# A nanobody against a bacterial nucleotidyltransferase domain

The starting design was a nanobody that laid its CDR3 loop along a strand of the target, a bacterial polymerase beta nucleotidyltransferase domain-containing protein. All structures and binding effects described here were computed, and none was tested by experiment.

Target sequence: MDFGLKEFDLSYIIKKVSEFNEIEKAVIFGSRAKGNYKAGSDIDIAIMGDKVNFDVMSKLHSLLEDRGPLPYLFDIIDYTHLNHDELKAHIDRVGKVIYEKTVSNEKE

Starting nanobody: QVQLVESGGGLVQAGGSLRLSCAASGRSISGATMAWFRQAPGKEREFVAAVTSRGRTDYADSVKGRFTISRDNAKNTVFLQMNSLKPEDTAVYYCAAGFLSSSIWTDDRYDYWGQGTQVTVSS

Computed backbone of the complex, before any changes:
């Protein structure tokens, strides 16, 4: 799976997503998931979780764009609360999981 | 969750002006990209204007030079100043918020929407 990202950049994204207990899964979609990206293309991320809310979205976007060392623009979507069937279908079809919270599934 | 409430719509003569407001409550919009979209009866919803959290703006070609989007983060409010209004500007205007910096003209990138305010421009 090739998003056109360096290992450090992808690991940074996964690390920041994993810092939110509210986020249960994260998926890259759009051009980077389809493989038709350019260097410097934006990164489309769908995040999932029943407790994902405005504050989580705001903090995550800031961590990735404003506070992070990466040169990308980010478009972040709250998949769980998304009311857009065509976008959901697109994400389901082309999206590639980059993070899934497995601790709760393996705990006890 | 954030709530967005549009106001300032109404009936206006062609050539006139209106100023729309979108008041956000529940959460600060300072980190969000804010946009206006509009939908006339029987037509697809279309992009009007957007402003990112850092102040970068974009406009549909049909409104450039006539409409100005602005934001006041201290008041948690976004504005659309509409000048030189035309009958073709008649629509329901929606305020939207999302966490995006690239595809700011695309309505499916916005997670949060107001209920809309009617603007009617008579000839």
């Amino acid at each position: 799976m090739d998003f056109g990202l360096k290992e450090f950049d992808l690991s940074y994204i996964i690390k920041k997503v994993s810092e939110f207990n509210e986020i249960e899964k994260a998926v890259i979609f759009g051009s980077r998931a389809k493989g038709n990206y350019k260097a410097g293309s934006d990164i489309d991320i769908a995040i999932m979780g029943d407790k994902v809310n405005f504050d989580v979205m705001s903090k995550l976007h800031s961590l990735l764009e404003d506070r992070g060392p990466l040169p990308y623009l980010f478009d972040i979507i709250d998949y769980t609360h998304l009311n857009h069937d065509e976008l959901k279908a697109h994400i389901d079809r082309v999206g590639k999981v980059i993070y899934e919270k497995t601790v709760s599934n393996e705990k006890e | 969750q954030v709530q967005l409430v549009e106001s300032g719509g109404g009936l206006v003569q062609a050539g006139g002006s209106l100023r729309l407001s979108c008041a956000a409550s529940g959460r600060s919009i300072s980190g969000a990209t804010m946009a206006w979209f509009r939908q006339a009866p029987g037509k697809e919803r279309e992009f009007v204007a957007a402003v990112t959290s850092r102040g970068r703006t974009d406009y549909a070609d049909s409104v450039k030079g006539r409409f100005t989007i602005s934001r006041d983060n201290a008041k948690n409010t976004v504005f659309l100043q509409m000048n030189s209004l035309k009958p073709e500007d008649t629509a329901v205007y929606y305020c939207a918020a999302g966490f995006l910096s690239s595809s700011i003209w695309t309505d499916d990138r916005y997670d949060y929407w107001g209920q809309g305010t009617q603007v009617t421009v008579s000839s």

Residues are numbered sequentially along each chain, without an antibody numbering scheme. Binder Phe99 and Ser101 formed backbone hydrogen bonds with target Ile76 and Phe74, respectively. Binder Arg27, Arg54 and Arg109 made salt bridges with target Asp55, Asp66 and Asp44, in that order, while binder Val2, Arg27, Phe99 and Tyr112 gathered around target Phe54.

Each step made one substitution in the parent sequence, meaning the best design up to that point.

## The strand pairing and the CDR1 flank

The first step put asparagine in place of binder Ser101, which hydrogen-bonded to target Glu65, lay against Leu73 and made backbone-mediated bonds with Phe74 and Asp75. The variant was predicted to bind worse and was set aside. Asparagine kept most of these contacts but lost the pairing with Phe74, and binder Ser103 lost its bond to target Asp75. The larger side chain probably shifted the loop, at a cost that new contacts with target Ile76 and Asp78 did not repay.

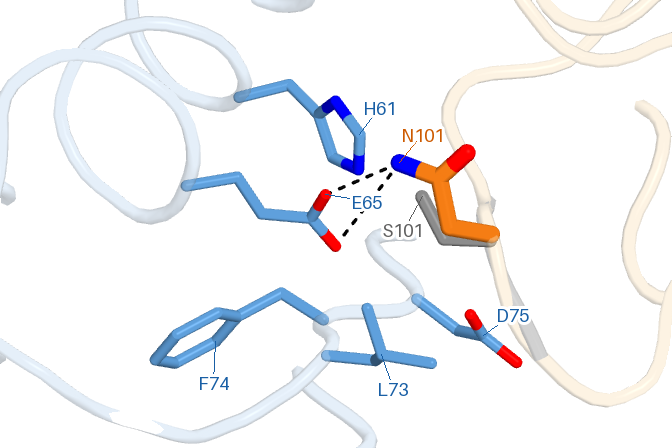
Asparagine (orange) in place of binder Ser101 (gray), with target His61, Glu65, Leu73, Phe74 and Asp75 in blue. Dashes in these pictures mark polar contacts in a single prediction; the text goes by what most predictions agree on, which may be fewer bonds.

In CDR1, threonine was tried in place of Ile29, which only grazed target Phe54. This was predicted to be harmless but brought no gain, so the parent sequence stood. Threonine was equally peripheral, which may explain why its polarity mattered little.

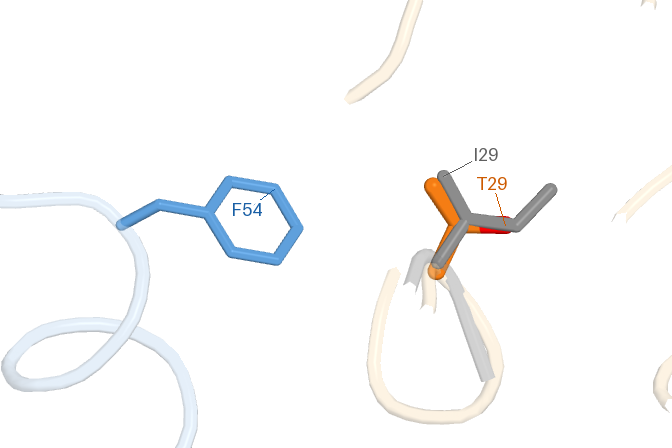
Threonine in place of binder Ile29, near target Phe54.

Tyrosine in place of binder Ser101 revisited the residue that met target Glu65, Leu73, Phe74 and Asp75. Predicted affinity decreased sharply, and serine stayed. The complex could not be modeled reliably, so the new contacts were unknown, but an aromatic ring may have been too bulky so close to the strand.

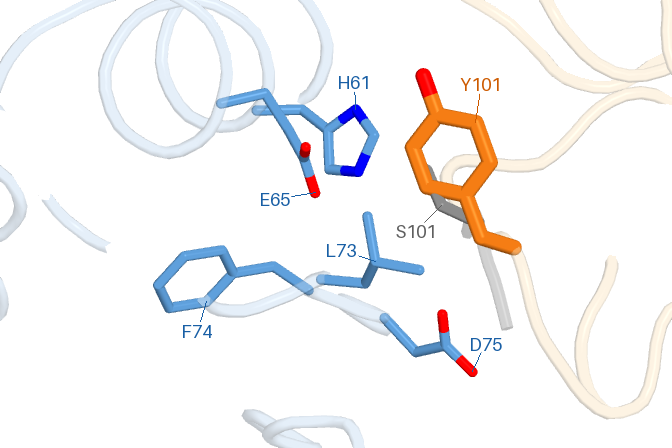
Tyrosine in place of binder Ser101, with target His61, Glu65, Leu73, Phe74 and Asp75.

Next came leucine in place of binder Arg27, which rested against target Phe54 and formed a salt bridge with Asp55. The substitution was predicted to be very harmful and was dropped. No dependable binding arrangement emerged. Leucine has neither the charge nor the reach of arginine, so loss of the salt bridge was a plausible cause.

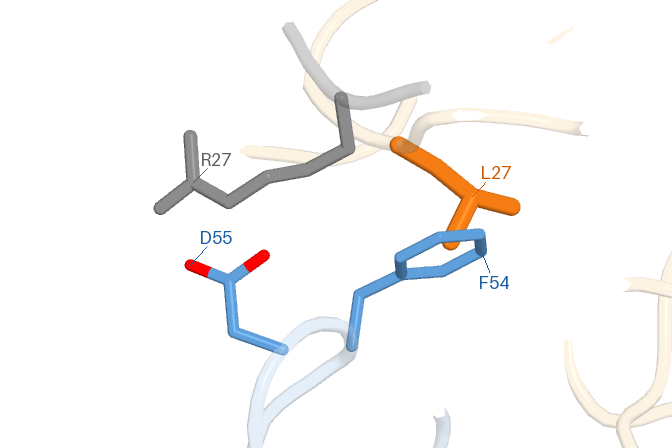
Leucine in place of binder Arg27, overlaid on the parent's pose beside target Phe54 and Asp55.

Threonine was then put in place of binder Ser102, which touched and hydrogen-bonded to target Asp42 and bonded through its backbone to Asp75. This variant was predicted to bind far worse and was discarded. Its placement on the target was uncertain. Threonine keeps the hydroxyl, so its added methyl branch may have crowded the site or strained the loop.

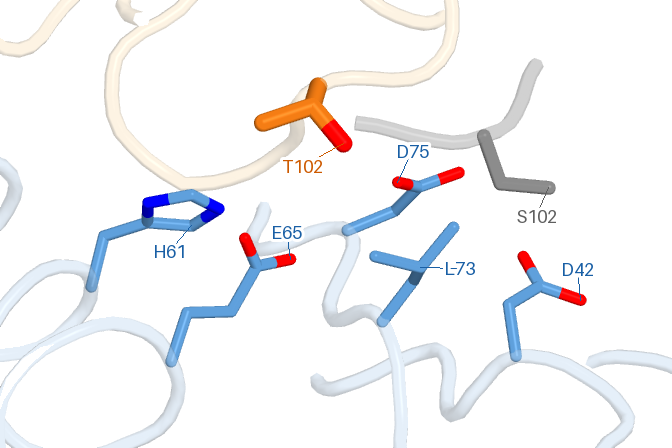
Threonine in place of binder Ser102, overlaid on the parent's pose near target Asp42, Leu73 and Asp75.

## CDR3 between the target's helix and strand

Binder Phe99 lay against Phe54, Met57, Ser58 and His61 of a target helix while its backbone paired with Ile76. Valine in place of Phe99 left predicted affinity about the same and was not adopted. Valine reached the same partners, and contacts appeared elsewhere, including one between binder Ala32 and target Phe54. A smaller nonpolar side chain apparently sufficed.

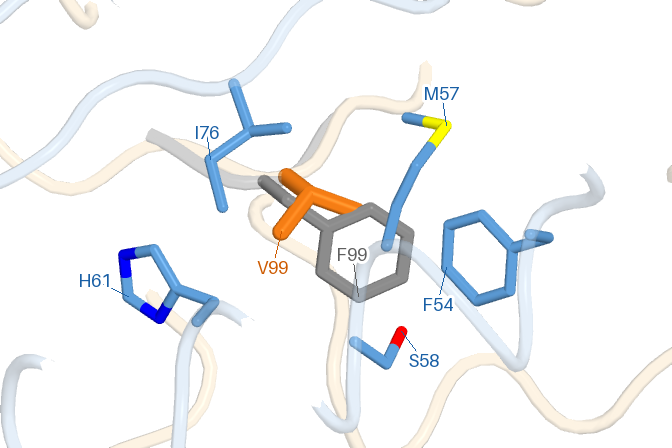
Valine in place of binder Phe99, with target Phe54, Met57, Ser58, His61 and Ile76.

The following step put isoleucine in place of binder Asp111, which made only glancing contact with target Met57, Ile76, Ile77, Asp78 and Leu82. Predicted affinity increased, and the variant became the parent sequence. Isoleucine settled against target Asp78, His81 and Leu82. Elsewhere, binder Arg109 gained a salt bridge with target Asp75, binder Ser101 a hydrogen bond to target His61, and binder Phe99 side contact with target Ile76. The likely benefit was closer packing together with the removal of a negative charge beside Asp78.

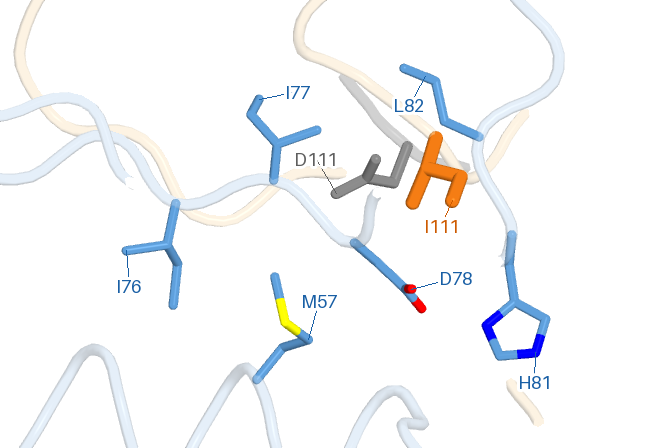
Isoleucine in place of binder Asp111, with target Ile77, Asp78, His81 and Leu82.

Threonine in place of binder Leu100 altered a residue that leaned on target Asp75. It was predicted to be helpful and was carried forward with Ile111. Threonine kept the contact and added a hydrogen bond to Asp75, although binder Phe99 lost its recent packing with target Ile76. A hydroxyl was probably a better neighbor for the carboxylate than a hydrocarbon, which can displace water without replacing its hydrogen bonds.

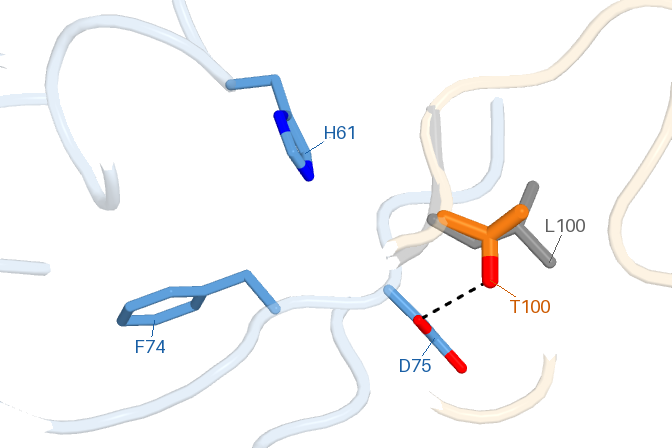
Threonine in place of binder Leu100, with target His61, Phe74 and Asp75.

Alanine was tried in place of binder Ser101, which by now hydrogen-bonded to target His61 and Glu65 besides holding the strand. The change was predicted to be harmless, and serine was retained. Alanine gave up the side-chain bonds but touched target Glu65 and Leu73 and preserved the backbone bonds to Phe74 and Asp75. Alongside the asparagine and tyrosine results, this suggested that small size mattered more than the hydroxyl.

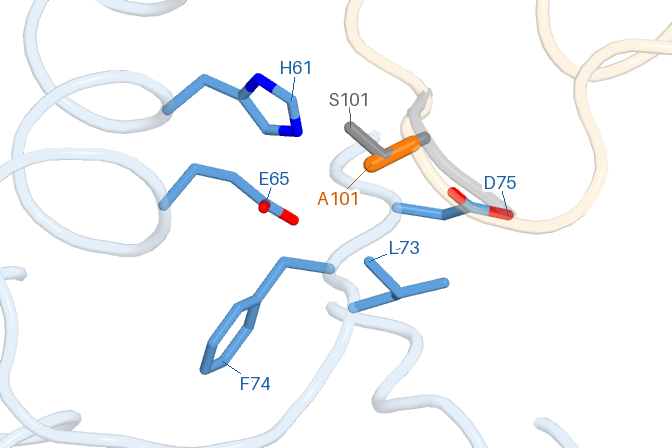
Alanine in place of binder Ser101, with target His61, Glu65, Leu73, Phe74 and Asp75.

Glutamine then went in place of binder Ile111, which at this stage contacted target Asp78 and Leu82. The variant was predicted to bind better and became the parent sequence. Glutamine kept those contacts, reached target Ile77 and hydrogen-bonded to the backbone of Asp78. Like isoleucine, it lacked the charge of the original aspartate, and its amide seemed to add a useful polar attachment.

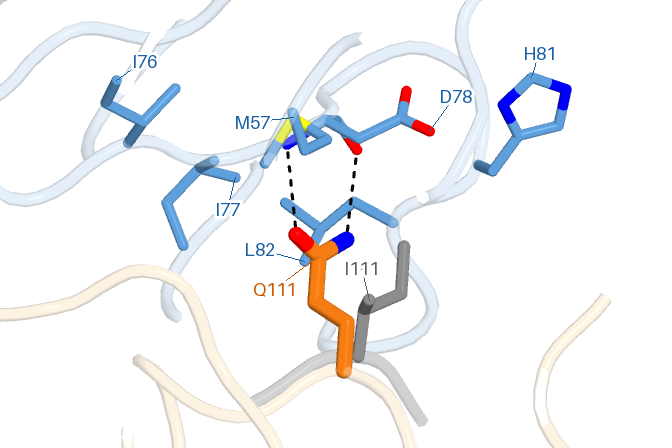
Glutamine in place of binder Ile111, with target Ile77, Asp78, His81 and Leu82.

## Around target Phe54 and His84

Histidine in place of binder Tyr112 exchanged one of the rings lying against target Phe54. Predicted affinity hardly moved, and tyrosine remained. Histidine still met Phe54, as binder Ala97 now did too, so the smaller ring appeared to be an adequate substitute.

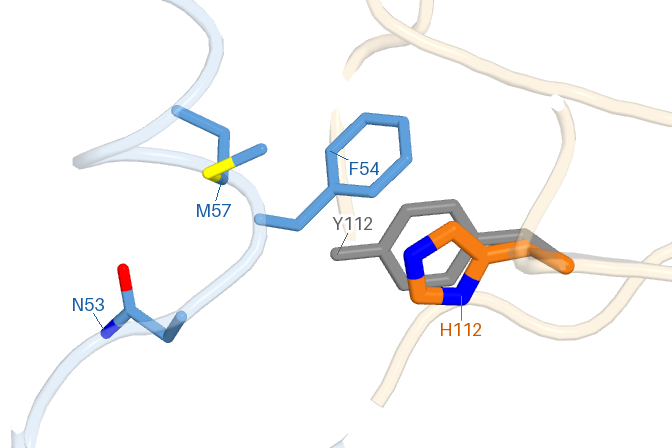
Histidine in place of binder Tyr112, with target Asn53, Phe54 and Met57.

Binder Asp107 only brushed target His84. Leucine in place of this aspartate was predicted to be neither helpful nor harmful and was not kept. Its contact with His84 was just as faint, suggesting that there was little surface within reach for a hydrophobic group to cover.

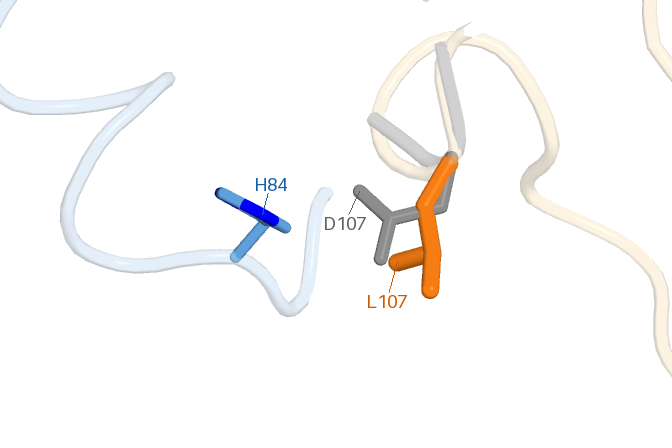
Leucine in place of binder Asp107, near target His84.

Another step put arginine in place of binder Phe99, the residue spanning target Phe54, Met57, Ser58 and His61. Predicted affinity decreased greatly, and phenylalanine stayed. Arginine preserved the backbone pairing with target Ile76 and hydrogen-bonded to His61, but it lost contact with Phe54, which binder Ala32 now touched. Since valine had been tolerated, the likely problem was a charged group in a site suited to nonpolar packing.

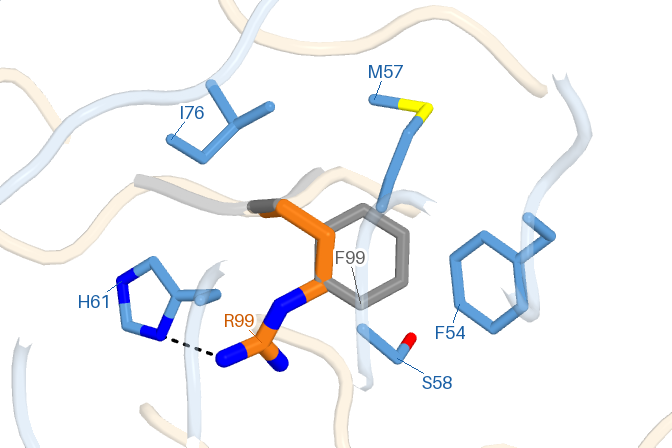
Arginine in place of binder Phe99, with target Phe54, Met57, Ser58, His61 and Ile76.

Serine in place of binder Ala32 added a hydroxyl to a residue at the fringe of target Phe54. The variant was predicted to bind about as well, leaving the parent sequence unchanged. Serine also stayed at the fringe and apparently found no hydrogen-bond partner on the target.

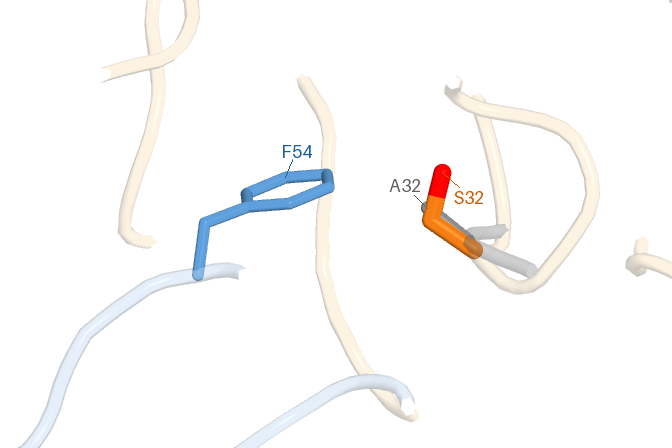
Serine in place of binder Ala32, near target Phe54.

## The acidic patch and the rim of the site

Asparagine was put in place of binder Ser103, whose backbone bonded to target Asp75. Predicted affinity was essentially unchanged, and the substitution was not taken up. Asparagine kept that bond and added side-chain hydrogen bonds to target Asp42 and Asp75. The contacts alone did not explain the lack of gain, though the new bonds may merely have replaced bonds to water.

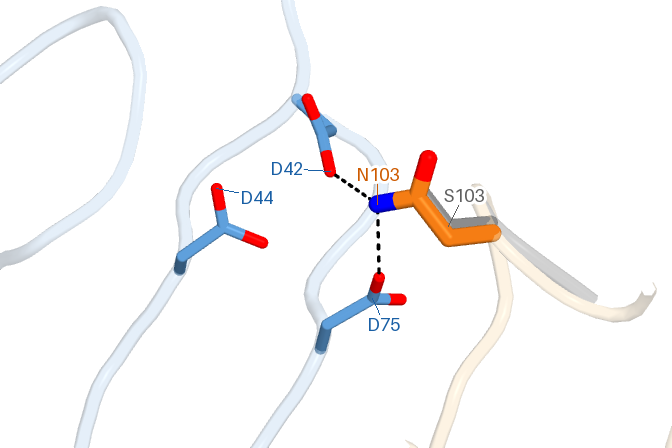
Asparagine in place of binder Ser103, with target Asp42, Asp44 and Asp75.

Glutamate in place of binder Asp108 lengthened a side chain that rested on target His84 and Leu87. This was predicted to be harmless, with no advantage to carry forward. Glutamate held the same partners, while binder Arg109 gained contact with target Phe29 and binder Gln111 lost contact with target Leu82. These shifts may have offset each other.

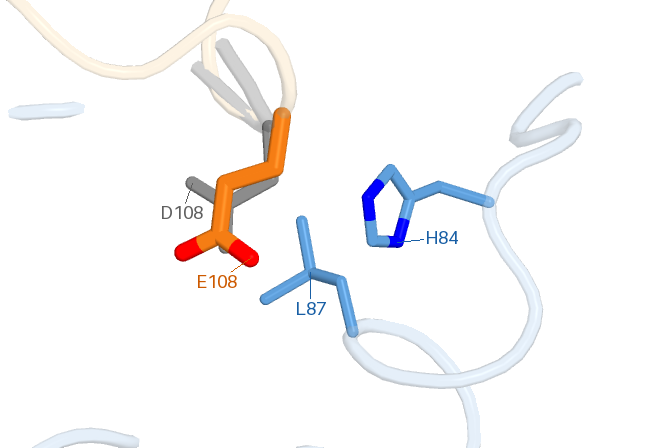
Glutamate in place of binder Asp108, with target His84 and Leu87.

Asparagine in place of binder Asp107 removed the charge from the residue skimming target His84. Predicted affinity stayed about level, and the parent sequence was retained. Asparagine remained marginal to His84, and binder Gln111 again lost contact with target Leu82. As with leucine, the chemistry at position 107 seemed to matter little.

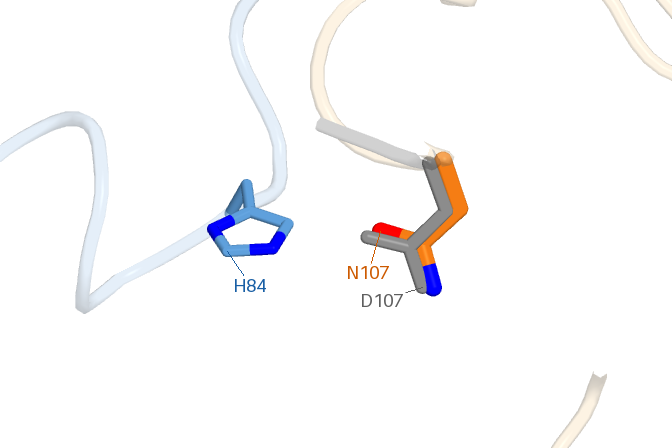
Asparagine in place of binder Asp107, near target His84.

## The interface as a whole

The best design carried threonine in place of Leu100 and glutamine in place of Asp111. It was predicted to bind far better than the starting nanobody, and its interface was modeled with confidence.

Final nanobody: QVQLVESGGGLVQAGGSLRLSCAASGRSISGATMAWFRQAPGKEREFVAAVTSRGRTDYADSVKGRFTISRDNAKNTVFLQMNSLKPEDTAVYYCAAGFTSSSIWTDDRYQYWGQGTQVTVSS

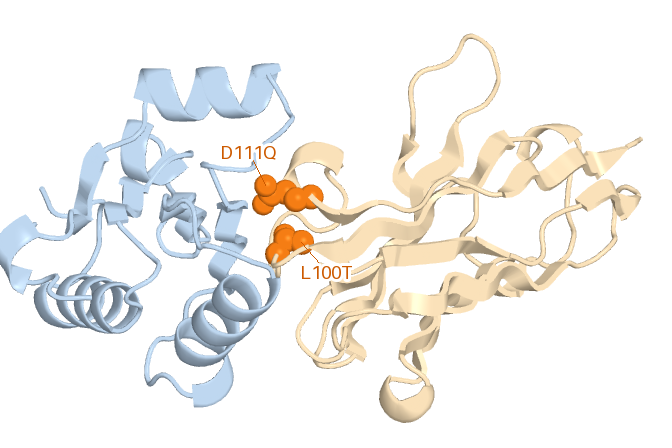
The final complex, with the target pale blue, the binder pale orange and the substituted side chains, Thr100 and Gln111, as orange spheres.

The predictions favored a CDR3 whose backbone paired with target Phe74 and Ile76, supported by side chains that fitted their immediate surroundings. Binder position 99 called for a nonpolar residue, either phenylalanine or valine, against the target helix. Position 100 did better with a hydroxyl for target Asp75, position 101 needed a small residue such as serine or alanine, and position 102 preferred serine to threonine. At position 111, uncharged side chains that packed near target Asp78 and Leu82 were favored, especially glutamine with its bond to the target backbone.

Around this core, the best model retained binder Arg27, Arg54 and Arg109 opposite the target's aspartates, although only Arg27 was probed. Binder positions 29, 32, 103, 107, 108 and 112 accepted the substitutions tried without gain. The predictions argued against added bulk at binder positions 101 and 102, arginine at 99, a negative charge at 111, and trading the salt bridge of Arg27 for a hydrophobic side chain.